Side-chain swaps in an antibody Fv against a Veillonellaceae nitroreductase domain-containing protein

Our target is a nitroreductase domain-containing protein from Veillonellaceae, possibly a single domain of it: MEFDTVLSLRKSARSYTGEAVSEKEIHALIHAAEESSVGHHNDKGYALVVVRDPEVLKRISTEGGERVGKPHMIYEAPLLILICRTKDVMETLEGFDAGIIAEHIHLKASDLGLSSIILFGFIRLLGKDADYLKMLHLPEGVSPILAVAVGHSPLDGKKRKEDRHFTVIER

Our starting binder is an antibody Fv with these heavy and light chains: VH: QVQLQQSGDDLVKPGASVKLSCKASGYTFTTYWIDWIKQRPGQGLEWIGRIDPGSGKTYYNEIFKGKATLTVDISSSTAYIQLSSLSSEDSAVYFCARDNEFKRAMDYWGQGTSVTVSS VL: DIQMTQSPASLSASVGETVTITCRTSGDIDGSLAWYQQKQGKSPQLLVYNEDILEDGVPSRFSGSGSVTQYTLKISSLQPEDFGNYYCQHSDMYPLTFGGGTKVEIK

Co-folded model of the target and the binder:
Amino acid sequence: MEFDTVLSLRKSARSYTGEAVSEKEIHALIHAAEESSVGHHNDKGYALVVVRDPEVLKRISTEGGERVGKPHMIYEAPLLILICRTKDVMETLEGFDAGIIAEHIHLKASDLGLSSIILFGFIRLLGKDADYLKMLHLPEGVSPILAVAVGHSPLDGKKRKEDRHFTVIER
Amino acid sequence: QVQLQQSGDDLVKPGASVKLSCKASGYTFTTYWIDWIKQRPGQGLEWIGRIDPGSGKTYYNEIFKGKATLTVDISSSTAYIQLSSLSSEDSAVYFCARDNEFKRAMDYWGQGTSVTVSS
Amino acid sequence: DIQMTQSPASLSASVGETVTITCRTSGDIDGSLAWYQQKQGKSPQLLVYNEDILEDGVPSRFSGSGSVTQYTLKISSLQPEDFGNYYCQHSDMYPLTFGGGTKVEIK
């Protein structure tokens, strides 16, 4: 797809149909993440955790409802990609690198005709002792920084309607 | 076709309890939550709570804790609300509704059951 | 709890007019806004969900819009069957709450 078209399609989707994301699409999303520019080429500082298990995904929603009164923190998306730190992460860079990785996944989802949203809220609010994390059995030192929820939306393929303008200061 | 059929209207005395039913048909009962909503005469809508028929898990609006008890019978595809210690403030129409998690909205509603509490 | 402030409380309009109902929320509801129509003596019926997605079978003269804390239901080319009460509702957090309602009367 033409890149400017991808930019116009990219939006934070909060409505998902529950239709599954295919293996081919997941592979393409992971590949886009791997093409990210991370600081100091520290690929080993990060891990991608691909969550498709409906029980884990549902637990994020129900635990959100129980613990913080928010039952739709991942919008019932059928796929969640956790961008995780490892023991090899450079802590001062992890937020920047996770954002870059997340944006590549987010843009690639739009390129594939999918919808997605970058999420931090459920990670922060449910915390490190969350049930969904225990269910994942992640290796020692591996924990989420940021996530991308991916799926199909009634709004797939529709261009974003609003413009945003940064203050631009020339020198 | 999705349908939620509610039990008939009730006239009850103060201090009594009542149990209202909501029978679902036209879809798989355990795949959608059931919400209960109160509407007093001439007034707006008030969310009571919801139940997941698949697990029996319930979530209540705090102001209805101790007043309302939500249950289901999976074998009959029926949801129930029990209202206890009835007073005049409980006189209302009570609706059940199918909660669609993807829409984050109540996409099908029962016809409502009128409860009148009178001395 | 998120408070839902709906305006106007009532309006009167002629057939063929365009009317607008607004719903203001006390906090960000993350697009979890639904609109319902309730005709006298009937149960509510879903019109719009997730702020701007039209429920199947609802006429295209209905449309939703908005974001964050301010949402709008627009009825273009008002018809006699559009008479009734309209409610907004959010599903972002417990408890779910409804707006106070808007009565639409046809002149």

Numbering runs sequentially along each chain and follows no antibody scheme. Every structure and outcome here is computed by a model, and none is measured at the bench.

The site is mostly loops: target R14 to G18, G69 to H72, Y75, E76, P154, L155 and K161. Helical residues between target K58 and V68 complete it. At the start, heavy-chain CDR-H2 faces target K58 and E66, while CDR-H3 reaches the loops around R14 and H72. On the light-chain side, CDR-L1 meets target R14 and Y75, CDR-L2 meets S15 and P154, and CDR-L3 lies along G65 to P71.

1. We begin with light-chain D30Y/D52G, which scores far below the starting design. In CDR-L1, light-chain D30 forms a salt bridge with target R14 and both hydrogen-bonds to and rests against target Y75. In CDR-L2, light-chain D52 only grazes target L155. The model cannot place the candidate reliably, so we have no new contacts to read. Losing the charge beside the arginine is a plausible cause, but the glycine could also loosen its loop.

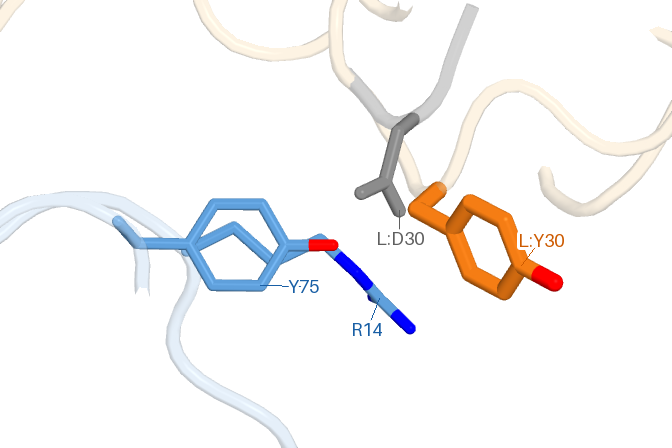
Light-chain D30Y is shown with the old side chain in gray, the new one in orange, and target R14 and Y75 in blue. Dashes in these pictures mark polar contacts in a single prediction; the discussion ignores those that don't recur across predictions.

2. Next comes heavy-chain K57E, and the predicted effect is strongly negative. The original CDR-H2 lysine lies against target E66 and forms a salt bridge with it. With glutamate there, no dependable binding arrangement emerges. The likely reason is that an attraction becomes a repulsion between two acids.

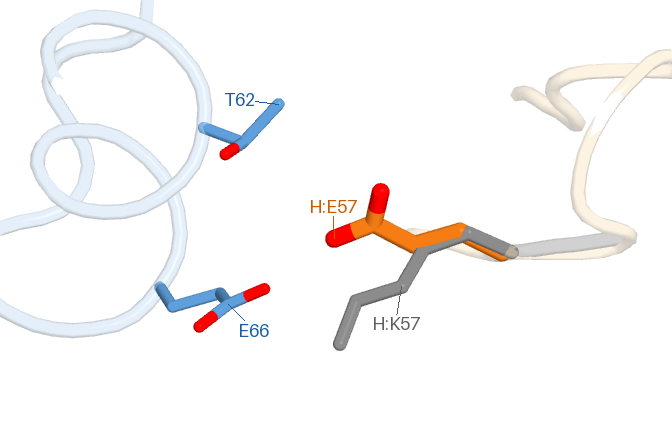
Heavy-chain K57E is overlaid on the earlier design's pose, beside target T62 and E66.

3. Light-chain Y94M is predicted to be strongly deleterious. This CDR-L3 tyrosine covers target G65, G69 and P71, and its backbone hydrogen-bonds to that of G69. Methionine keeps the bond and the glycine contacts but loses the proline. Elsewhere, heavy-chain K57 stops packing against target E66, and heavy-chain R104 loses its hydrogen bond to the target R14 backbone. Glycine and proline offer a shallow surface, which a flat ring probably covers better than a flexible chain does.

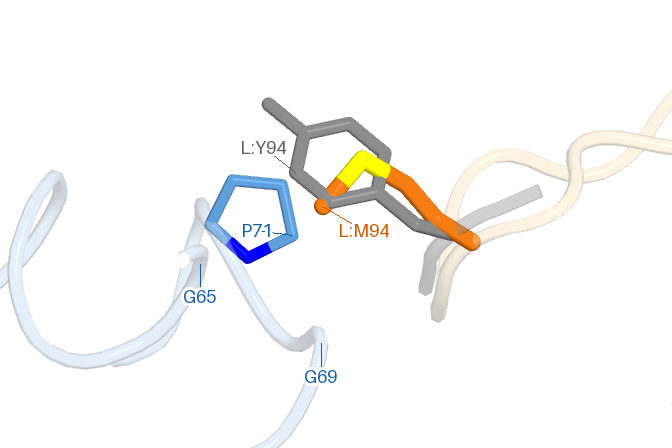
Light-chain Y94M is shown with target G65, G69 and P71.

4. With light-chain I53M, the candidate ranks lower than the starting design. The CDR-L2 isoleucine sits against target P154, and methionine reaches both P154 and L155. That broader contact does not explain the drop. Perhaps ordering a flexible side chain costs more than the added packing returns.

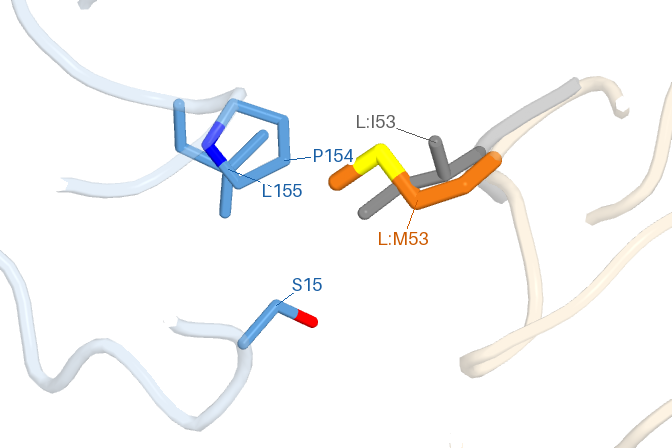
Light-chain I53M is shown with target S15, P154 and L155.

5. Light-chain S91K makes the Fv much less likely to bind, by the model. The small CDR-L3 serine just brushes target P71 and H72, and lysine brushes only H72. Heavy-chain E101 even gains a hydrogen bond to target H72, so the contacts offer no clear explanation. One possibility is that a long, charged side chain is hard to accommodate here without an acidic partner.

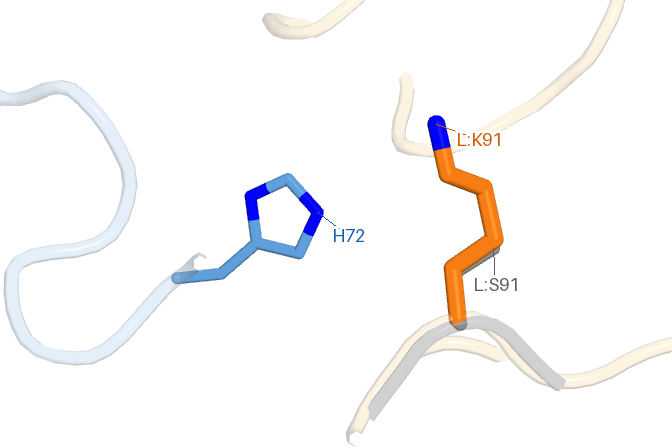
Light-chain S91K appears beside target H72.

6. Now take heavy-chain F102H, which is predicted to be beneficial. In CDR-H3, phenylalanine lies against target T17, G18 and E76. Histidine gives up G18, keeps the others, and adds a hydrogen bond to the backbone of target Y16. This polar patch seems to suit a ring that can hydrogen-bond as well as pack. We carry the swap forward, and this candidate becomes the best design so far.

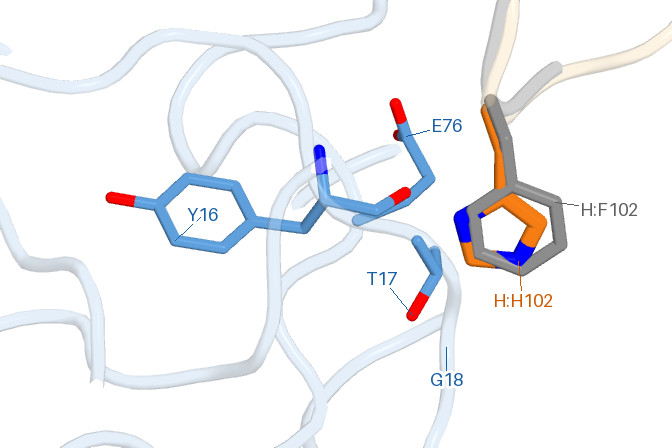
Heavy-chain F102H is shown among target Y16, T17, G18 and E76.

7. Light-chain D92E/Y94T scores far below the best design so far. Before these CDR-L3 swaps, light-chain D92 forms a salt bridge with target K70, and light-chain Y94 covers the glycine and proline surface. Afterward, the model finds no trustworthy placement. Glutamate preserves the charge while threonine removes the ring, so candidate 3 makes us suspect the threonine, although this pair cannot separate them.

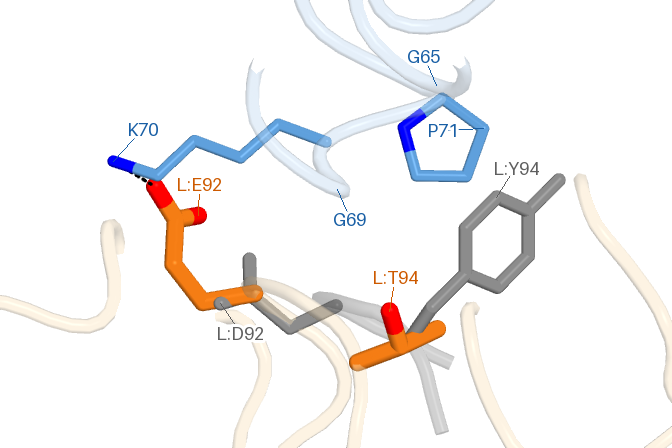
Light-chain D92E/Y94T is shown with target G65, G69, K70 and P71.

8. Light-chain D92N/M93I is predicted to be neutral. Asparagine gives up the salt bridge to target K70 and only skims G69, K70 and P71. Next door, methionine has only glancing contact with that stretch, whereas isoleucine settles against target G69 and K70. Either the salt bridge is dispensable or the new packing offsets its loss. Neither swap is kept.

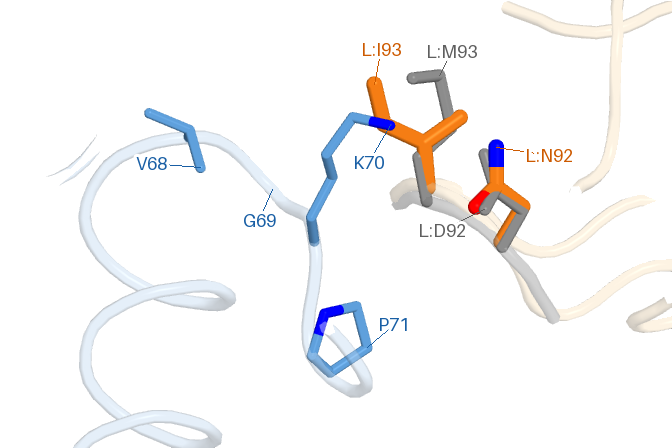
Light-chain D92N/M93I is shown with target V68, G69, K70 and P71.

9. This candidate combines heavy-chain Y59M with light-chain S91Y, and it ranks far lower. In CDR-H2, heavy-chain Y59 rests on target E66, while methionine merely grazes G65. The new light-chain tyrosine turns a faint contact with target H72 into packing. Heavy-chain H102 also gains packing against target Y16, as does light-chain D30 against target R14. The cost may come from losing the E66 contact, from enlarging light-chain 91 as in candidate 5, or from both.

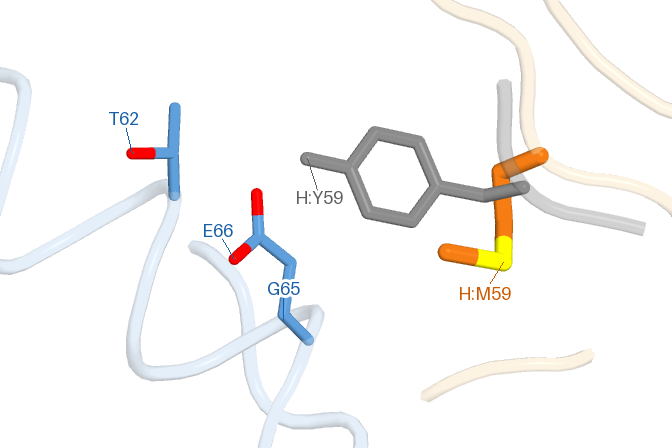
Heavy-chain Y59M is shown with target T62, G65 and E66.

10. For light-chain Y49F/I53Y, the predicted effect is negative. Light-chain 49, a framework position, hardly reaches target S15 with either ring. At light-chain 53, tyrosine extends the contact from target P154 to S15 and L155, while heavy-chain R104 loses its hydrogen bond to the target R14 backbone. The bulkier residue may shift the fit, but we cannot exclude a role for the hydroxyl removed at light-chain 49.

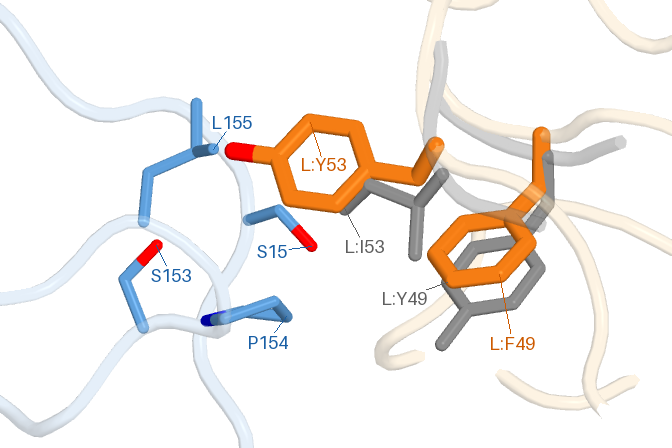
Light-chain Y49F/I53Y is shown with target S15, S153, P154 and L155.

11. Light-chain D52E/D92Y scores above the best design so far. In that design, light-chain D52 has a salt bridge to target K161, and the longer glutamate keeps it while also resting against target L155. At light-chain 92, tyrosine trades the salt bridge with target K70 for a hydrogen bond and packing, plausibly because a ring can lie along lysine's hydrocarbon stem. Heavy-chain R104 meanwhile stops packing against target Y75. Neither swap can take the credit alone, and both go forward alongside heavy-chain F102H.

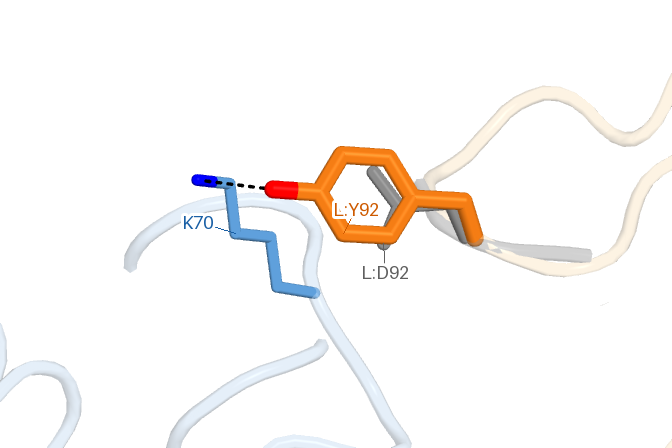
Light-chain D92Y appears beside target K70.

12. Light-chain I53L ranks about level with the best design so far. Isoleucine by now contacts both target P154 and L155, and leucine does the same. Set beside the methionine and tyrosine results, this suggests that a compact, branched hydrophobic residue suits the spot, wherever its branch falls. The isoleucine stays.

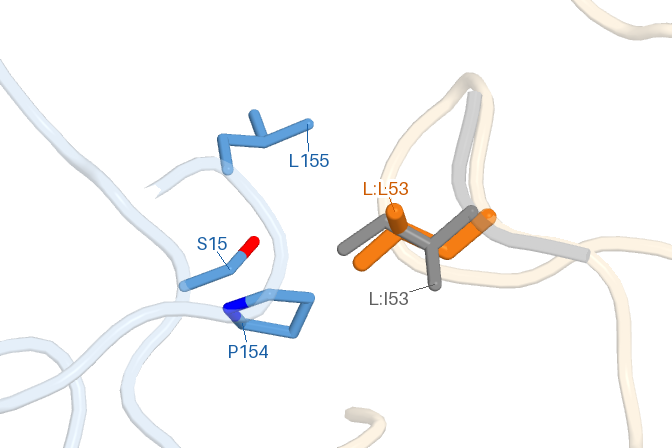
Light-chain I53L is shown with target S15, P154 and L155.

13. With light-chain E52D/Y94H, the model finds binding much less likely. The swaps shorten the glutamate that meets target L155 and K161, and replace the tyrosine over target G65, G69 and P71. The resulting complex is too uncertain to give contacts. Either swap may contribute, but every candidate that replaces light-chain Y94 falls sharply, so a smaller, more polar ring may be a poor substitute.

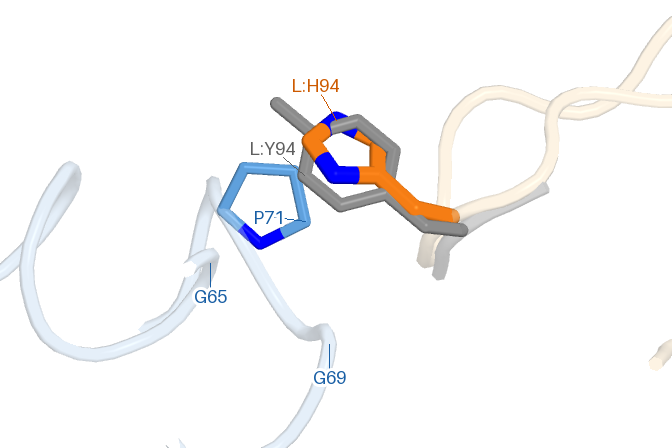
Light-chain Y94H is overlaid on the earlier design's pose, beside target G65, G69 and P71.

14. Heavy-chain R104W is predicted to be strongly deleterious. The CDR-H3 arginine hydrogen-bonds to the target R14 backbone and leans on H72. Tryptophan loses that bond, but hydrogen-bonds to target H72 and E76 and packs against H72 and Y75. The close approach of like charges between heavy-chain E101 and target E76 also disappears. Since these apparent gains do not rescue the candidate, we infer that arginine's backbone bond, charge or slender shape matters more.

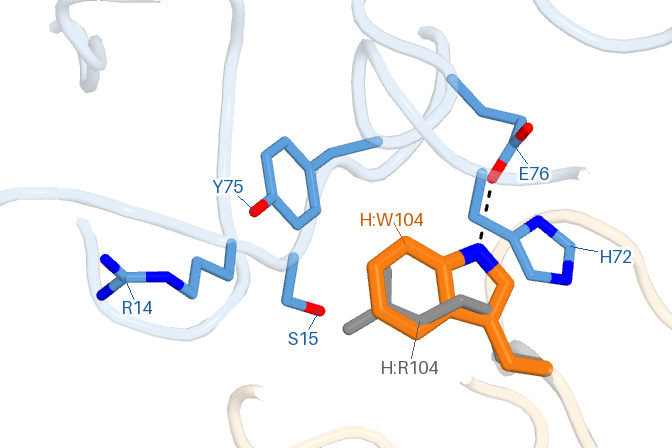
Heavy-chain R104W is shown with target R14, S15, H72, Y75 and E76.

The best design overall is candidate 11, which carries heavy-chain F102H and light-chain D52E/D92Y. It ranks far above the start, and its interface is predicted with confidence. Here is its sequence: VH: QVQLQQSGDDLVKPGASVKLSCKASGYTFTTYWIDWIKQRPGQGLEWIGRIDPGSGKTYYNEIFKGKATLTVDISSSTAYIQLSSLSSEDSAVYFCARDNEHKRAMDYWGQGTSVTVSS VL: DIQMTQSPASLSASVGETVTITCRTSGDIDGSLAWYQQKQGKSPQLLVYNEEILEDGVPSRFSGSGSVTQYTLKISSLQPEDFGNYYCQHSYMYPLTFGGGTKVEIK

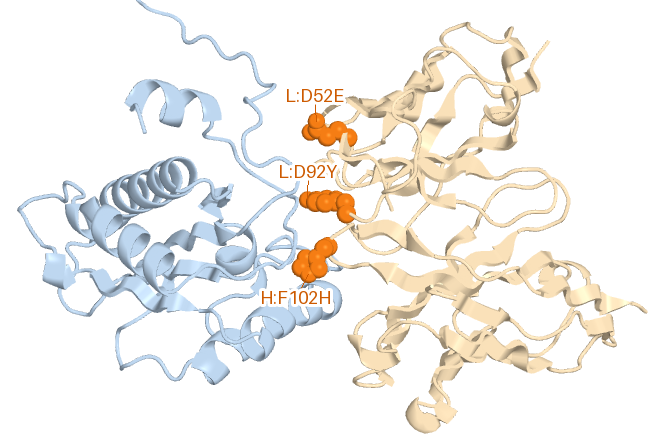
The whole final complex is shown with the target in pale blue, the binder in pale orange, and the side chains that differ from the start as orange spheres.

So what does this target want from a binder? On the heavy chain, the predictions favor lysine at 57 opposite target E66, histidine at 102 bonding to the target Y16 backbone, and arginine at 104 bonding to the target R14 backbone. On the light chain, they favor tyrosine at 94 over target G65, G69 and P71, isoleucine or leucine at 53 against target P154 and L155, and the small serine at 91. Single swaps support each of these choices.

With less certainty, because the evidence comes from paired swaps, they favor light-chain E52 by target L155 and K161, light-chain Y92 on target K70, light-chain D30 by target R14 and Y75, and heavy-chain Y59 on target E66.

The predictions argue against an acid facing target E66, replacing light-chain Y94, enlarging light-chain 91, putting a long or bulky residue at light-chain 53, and putting tryptophan at heavy-chain 104. Added contact is a poor guide on its own, since several candidates gain some and still rank lower. What the model appears to favor is hydrogen bonding and packing added while the main anchors stay in place.